# Mutating a nanobody against a *Marinibacterium profundimaris* thioesterase domain

The starting design was a nanobody set against a thioesterase domain-containing protein from *Marinibacterium profundimaris*, with CDR3 supplying most of the interface.

Target sequence: MPISKLAPPWMDIAPIQLPGREGRRTEPPESSLESAARAAATAIAADAERPFALFGHSLGGRLAARVAQILGNDAALWPNDADGAAEAGPAPDHLFISATTPTYRAAPISHLDDAAFTEAVRARFTGTPTAIFDTPGVWDIYRPTLRADLGLLETAPDFTGALPCPVTLIGGRQDATAPAARLSDWGPHATAGSTTCLLDVDHFALRSHAQAYLDLIGEALGPAAARKQGS

Starting nanobody, numbered sequentially along the chain: QVQLVETGGGSVQAGDSLTLSCAASERISDFLAVGWYRQVPGKEREPVAALIVKTGETNYADSVEGRFTISRDNAKNTMYLRMSSLKPEDTAVYYCAALRLGYLLEASLYWGQGTQVTVSS

Backbone model:
């Protein structure tokens, strides 16, 4: 079931595609979290209708946080707002960060050779179905994408500065990969206010429990206006 | 929720052919990979055949290479396992499986209920 069909009628879902992925596979992938965030912010500024919100899970959460900062701090990114006196006008109305922290603390593995990388992934990400590794040909397709995503997190500088809008932090009670207790690390950055919400899920439940995430988002935003999700 | 339903199992003689079908409740094109596993009582499920949806590439266990063929019909949301030159060693419960890569790092594996294949010598 596409997530757009699970959303309430007042909510528009707009997934963001990055270079080198999906329909943009012929384009070079972004080599850093910063360049990926700038590409996403540019796409949002070109197409976004207000009011809008951003949502990101895991890597997407770190990305969404940086995208929010760029949108809120760079008035020139918004061609119609370049001459305005309201420097903070383009910020999202709300940011949802799921299952991630402002600082990536795990030992880097994205540089390992394929065999060592596979072992490290199996050991670290125990929620991943073993069929990904054990079915011939499947891991070969998935491994480059996962390696690239981890590389973005591993090479990202620590998150600094303030988030320009209210934040909802979403954690999974069974998430061993990004423990919910670490969500408080966002506190110094969430200067426009934050709320922490917990779900009975592990790190890998975004698709299987999508309605729970959408219900949580809907409660935080309310039905008064159509909103968009990032990431 | 993804549902997979196998049909086509049964009893046959060594040397015979049999085709298993697996109907999916969602489009085959929405999965990363689809495939067939089998399980002999008292042993773990073992992979038999896999099809990588995007590329069309297929992979087979050594024991069935050249005898089994995995295929799909996207219009019918159905995948198939055509089994020829069957041997008593192919006797097992056969399961279809579908692997979905979720949003970002999420992945899920779905299973059918299984269908018995019995090959008499």
């Amino acid at each position: 079931m596409p997530i757009s069909k699970l959303a309430p009628p007042w909510m528009d879902i707009a997934p963001i595609q990055l270079p080198g992925r999906e329909g943009r596979r012929t384009e070079p992938p972004e080599s850093s979290l910063e360049s990926a965030a700038r590409a996403a912010a540019t796409a949002i500024a070109a197409d976004a209708e207000r009011p809008f919100a951003l949502f990101g899970h895991s890597l997407g959460g770190r990305l969404a946080a940086r995208v929010a900062q760029i949108l809120g701090n760079d008035a020139a990114l918004w061609p119609n707002d370049a001459d305005g006196a309201a420097e903070a006008g383009p910020a999202p109305d709300h940011l949802f960060i799921s299952a991630t922290t402002p600082t990536y603390r795990a030992a880097p593995i994205s540089h390992l050779d394929d065999a060592a990388f596979t072992e490290a992934v199996r050991a670290r990400f125990t929620g991943t179905p073993t069929a990904i590794f054990d079915t011939p040909g499947v891991w070969d397709i998935y491994r480059p994408t996962l390696r690239a995503d981890l590389g973005l997190l591993e090479t990202a500088p620590d998150f600094t500065g303030a988030l320009p809008c209210p934040v909802t932090l979403i954690g999974g009670r069974q998430d061993a990969t990004a423990p919910a207790a670490r969500l408080s690390d966002w506190g110094p950055h969430a200067t426009a206010g934050s709320t922490t919400c917990l779900l009975d899920v592990d790190h890998f439940a975004l698709r299987s429990h999508a309605q729970a995430y959408l219900d949580l988002i809907g409660e935080a935003l309310g039905p008064a206006a159509a909103r968009k999700q990032g990431s | 929720q993804v549902q997979l339903v196998e049909t086509g199992g049964g009893s046959v003689q060594a040397g015979d052919s049999l085709t298993l079908s697996c109907a999916a409740s969602e489009r085959i094109s929405d999965f990363l990979a689809v495939g067939w596993y089998r399980q002999v009582p008292g042993k773990e499920r073992e992979p038999v055949a896999a099809l990588i949806v995007k590329t069309g590439e297929t992979n087979y266990a050594d024991s069935v290479e050249g005898r089994f063929t995995i295929s799909r019909d996207n219009a019918k949301n159905t995948m198939y396992l055509r089994m020829s030159s069957l041997k008593p060693e192919d006797t097992a419960v056969y399961y279809c499986a579908a692997l979905r890569l979720g949003y970002l790092l999420e992945a899920s594996l779905y299973w059918g209920q299984g269908t018995q294949v019995t090959v008499s010598s």

CDR3 lay against target P129, I132, Y142, L146 and the F204–R207 stretch, while CDR2 covered target P136–I141 and framework Y37 hydrogen-bonded to target T135. All structures and outcomes were computed, and none was checked by experiment. Each mutant was compared with the parent sequence, the best design up to that point.

## 1. L104->K

With L104->K in place, predicted binding fell. The leucine had only grazed target G60 and Y142, and the mutant found no reliable pose. Lysine may have been costly to bury near hydrophobic target L59, L146 and L150. The parent sequence was kept.

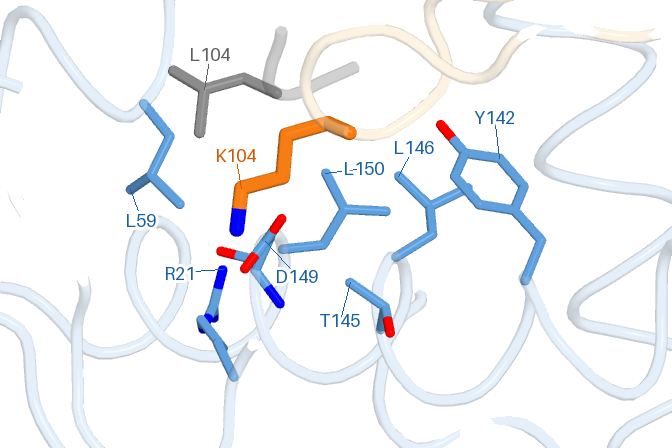
L104->K laid onto the earlier pose near target L59, Y142 and L150, with the old side chain gray, the new one orange and target residues blue. Only one of the repeated predictions is pictured each time, with dashes for its possible hydrogen bonds; some don't hold up in repeat predictions, and the text doesn't count them.

## 2. I52->V + E106->D

Once I52->V + E106->D was introduced, the nanobody became a tighter binder in the model. In CDR2, V52 kept target G137 but gave up V138 and I141. In CDR3, the shorter acid exchanged packing and backbone hydrogen bonds along target F204–R207 for a salt bridge with R207. That pairing may have helped, although neither mutation was isolated. Both were carried forward.

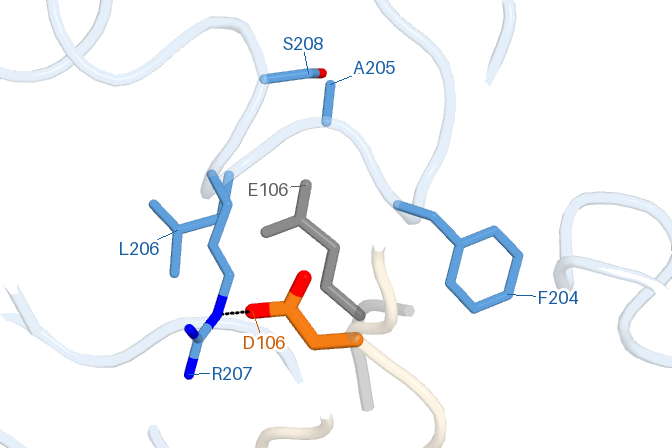
E106->D beside target F204, L206 and R207.

## 3. Y103->M + D106->W

For Y103->M + D106->W, the computed result was a large loss, with no dependable pose. Binder Y103 had packed against target R21 and hydrogen-bonded to the L18 backbone, while D106 had paired with target R207. Tryptophan removed that charge and may have been too bulky. The pair was discarded.

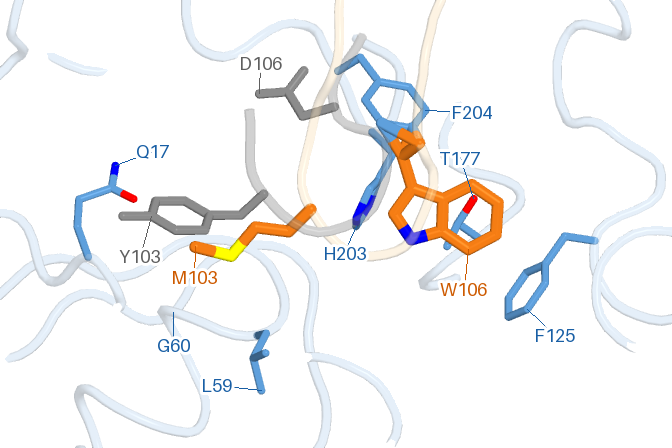
Y103->M + D106->W with target Q17, F125, H203 and F204.

## 4. L32->F + L104->M

The L32->F + L104->M mutant was predicted to bind better than the parent sequence. In CDR1, F32 added target Y142 to the leucine's contacts with V138 and I141. Position 104 by now lay against target L59, D149 and L150, and the flexible methionine also reached L153. Both plausibly filled hydrophobic space more fully, and both were retained.

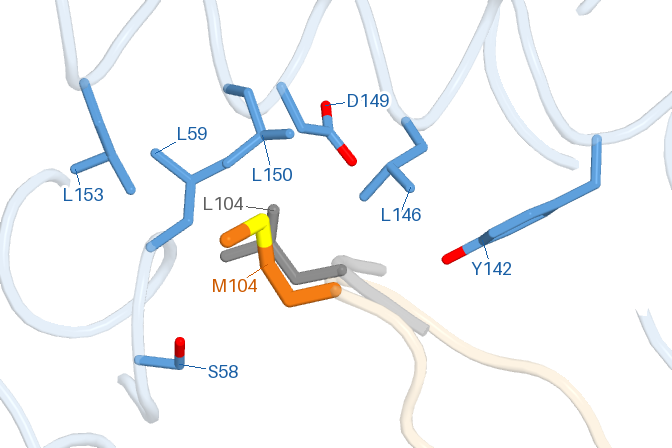
L104->M among target L59, L150 and L153.

## 5. R100->D

Owing to R100->D, the modelled complex strengthened. The CDR3 arginine had rested against target R207, a like charge, whereas aspartate kept the contact and formed a salt bridge. Charge complementarity was the likely explanation for this isolated gain, and the mutant became the parent sequence.

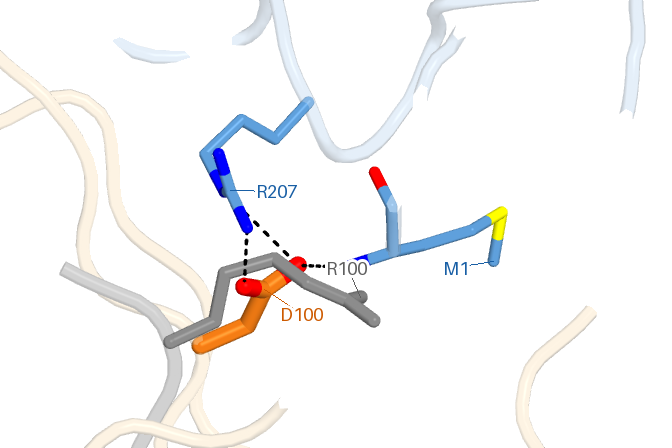
R100->D beside target M1 and R207.

## 6. N59->L + L109->I

With N59->L + L109->I in place, predicted binding fell sharply. Binder N59 had packed against target P136 and hydrogen-bonded to its backbone. Leucine could not make that bond and merely brushed target I141, while I109 traded target P129 for A131 and T135. Binder V52 and T55 also lost contacts, suggesting a loosened CDR2. Neither mutation was kept.

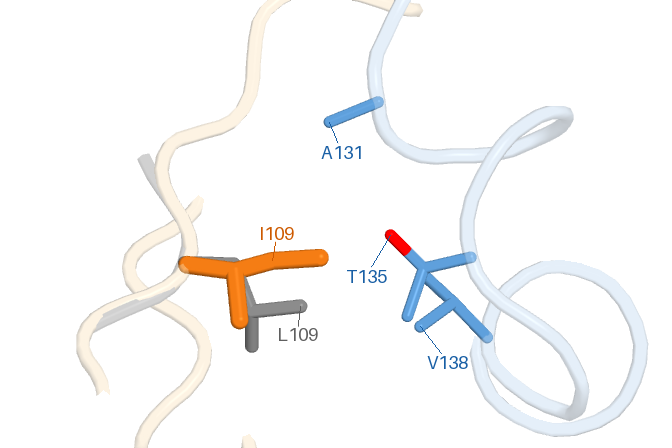
L109->I near target A131, T135 and V138, with the old binder laid onto the new pose.

## 7. L99->V + L101->T

Once L99->V + L101->T was introduced, the nanobody was expected to bind far more weakly. Both CDR3 leucines had covered target I132. In a shifted pose, V99 met target V138 instead and T101 kept only Y142. The shorter side chains apparently could not cover the same hydrophobic surface, and the parent sequence stood.

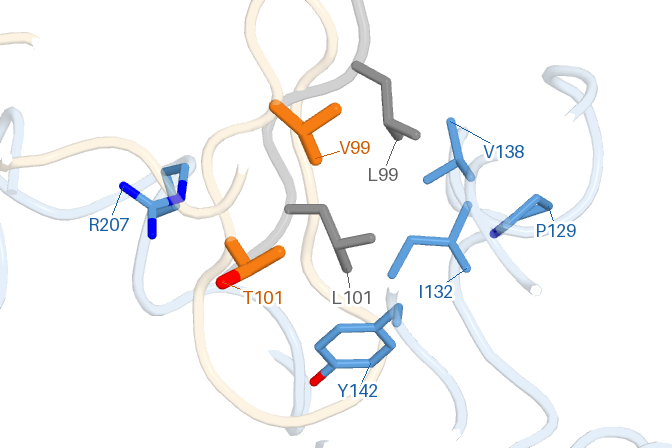
L99->V + L101->T near target I132, V138 and Y142.

## 8. Y103->S + D106->V

Binding of the Y103->S + D106->V mutant was computed to improve. Binder S103 gave up the tyrosine's packing on target R21 and E22 and hydrogen-bonded to D149. V106 lacked the aspartate's hydrogen bonds to the target backbone but packed against F204 as well as L206 and R207. With binder D100 already pairing with R207, a compact hydrophobe may have suited this site better than another acid. Both mutations were adopted.

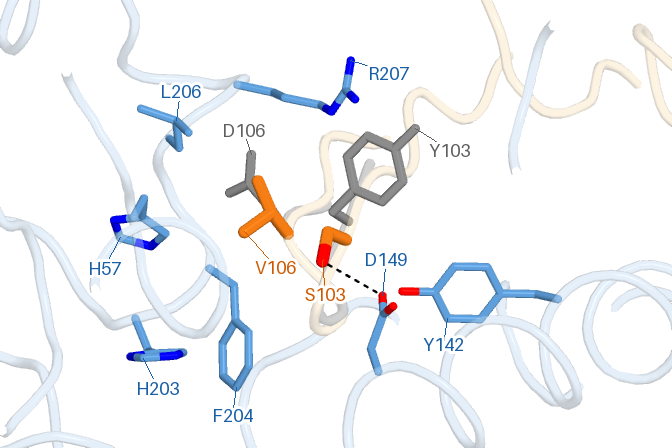
Y103->S + D106->V with target D149, F204, L206 and R207.

## 9. L99->I + D100->R

The L99->I + D100->R mutant fared far worse in the prediction and had no credible pose. Arginine replaced the salt bridge to target R207 with a like charge, and isoleucine reshaped the side chain covering target I132. Earlier designs had docked with R100, so charge alone may not have explained the collapse. Both were dropped.

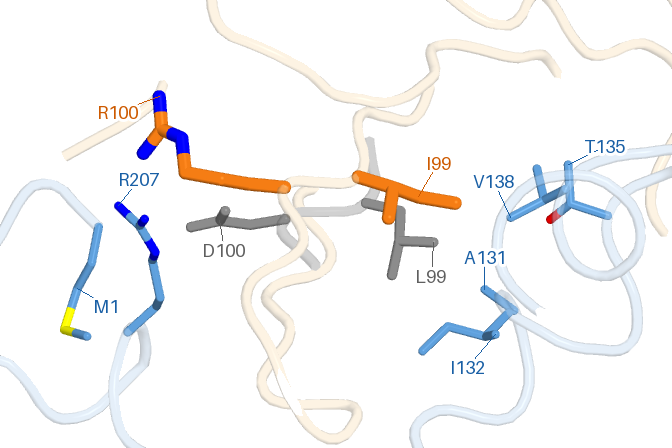
L99->I + D100->R near target M1, I132 and R207.

## 10. F32->L + L101->P

Owing to F32->L + L101->P, the modelled complex weakened greatly. The pose moved, binder L32 lost target I141, and P101 lost target I132. Leucine had been tolerated at 32 before, so suspicion fell on proline, which restricts the loop backbone. The parent sequence was unchanged.

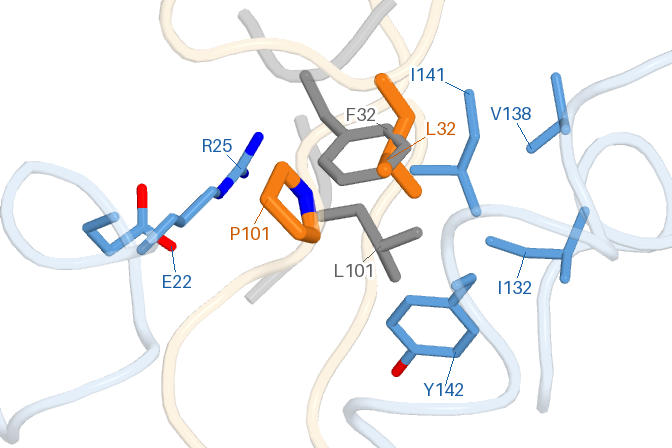
F32->L + L101->P near target I132, I141 and Y142.

## 11. D100->W + V106->F

With D100->W + V106->F in place, predicted binding dropped steeply. Binder W100 touched target R207 without a salt bridge, and F106 left R207 while reaching H57 and H203. Binder E26 paired with R207 instead, but framework contacts with target T135 and P136 disappeared. The rings may have displaced the nanobody, and neither was retained.

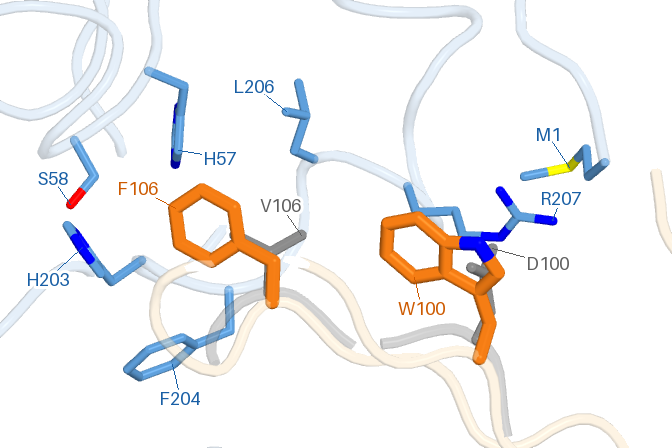
D100->W + V106->F with target H57, H203, F204 and R207.

## 12. M104->L + V106->E

Once M104->L + V106->E was introduced, the nanobody became a much weaker binder in the model. L104 kept similar packing, whereas E106 retained only target F204. Binder S103 lost its bond to target D149, and L105 and A107 lost F204. Both restored residues came from the starting design, so their cost probably depended on the altered loop, perhaps including repulsion between E106 and D100. The reversions were discarded.

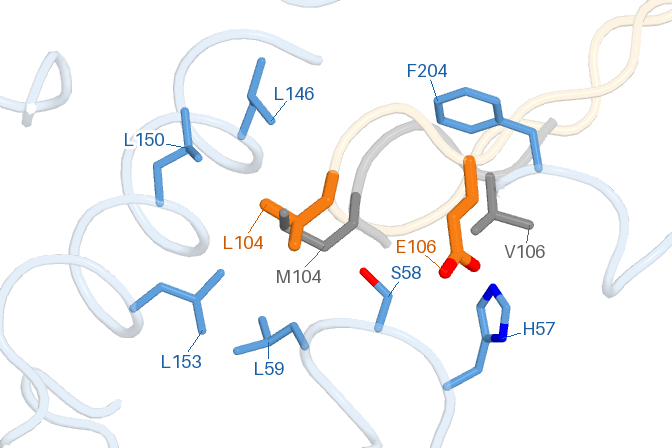
M104->L + V106->E with target L59, L150, L153 and F204.

## 13. A50->W + L105->T

For A50->W + L105->T, the computed outcome was a heavy loss, without a trustworthy pose. Binder L105 had nestled among target F125, T128, I132, Y142, L146 and F204, a largely hydrophobic pocket that threonine would probably fill poorly. A50 in CDR2 had only skimmed target T135 and P136, where tryptophan might have clashed. Either could have been responsible, and neither was kept.

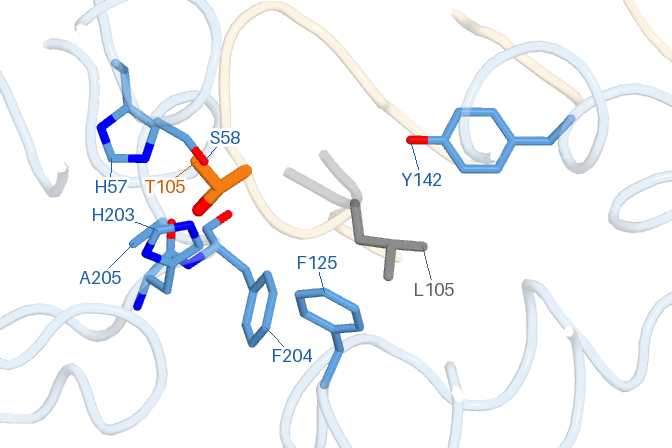
L105->T laid onto the earlier pose near target F125, Y142 and F204.

## 14. K54->G + A107->N

The K54->G + A107->N mutant was predicted to outperform the parent sequence. Binder K54 had only brushed target E22, and glycine made no lasting contact. N107 preserved the packing on target P129 and the backbone hydrogen bond with F204, and added I132. These small differences did not clearly explain the gain. Both mutations were carried forward.

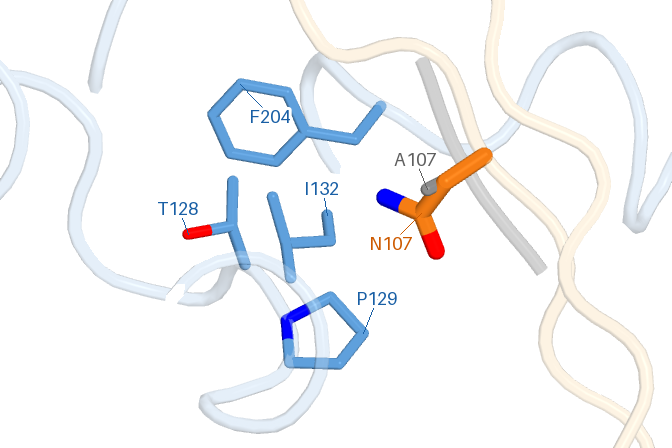
A107->N beside target P129, I132 and F204.

## The final design and what the target favored

Mutant 14 was the best overall, with a confidently modelled interface and predicted binding far better than at the start. It carried L32->F + I52->V + K54->G + R100->D + Y103->S + L104->M + E106->V + A107->N.

Final sequence: QVQLVETGGGSVQAGDSLTLSCAASERISDFFAVGWYRQVPGKEREPVAALVVGTGETNYADSVEGRFTISRDNAKNTMYLRMSSLKPEDTAVYYCAALDLGSMLVNSLYWGQGTQVTVSS

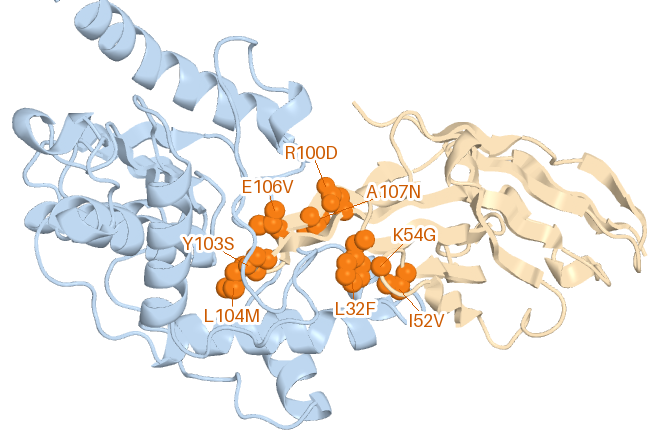
The final complex, with the target pale blue, the binder pale orange and side chains differing from the start as orange spheres.

The predictions favored a hydrophobic CDR3 core: leucines at 99 and 101 over target I132, L105 in the pocket lined by target F125, Y142 and F204, methionine at 104 against target L59, L150 and L153, and compact valine at 106. Binder F32 extended this packing to target V138 and Y142.

Around the core, they favored aspartate at 100 facing target R207, serine at 103 facing D149, and asparagine at 59 and 107 against P136 and P129, respectively. They disfavored lysine at 104, large aromatics at 100 and 106, proline at 101, and shortening the core leucines. Only the effects of L104->K and R100->D were isolated, so the other preferences rested on paired mutations.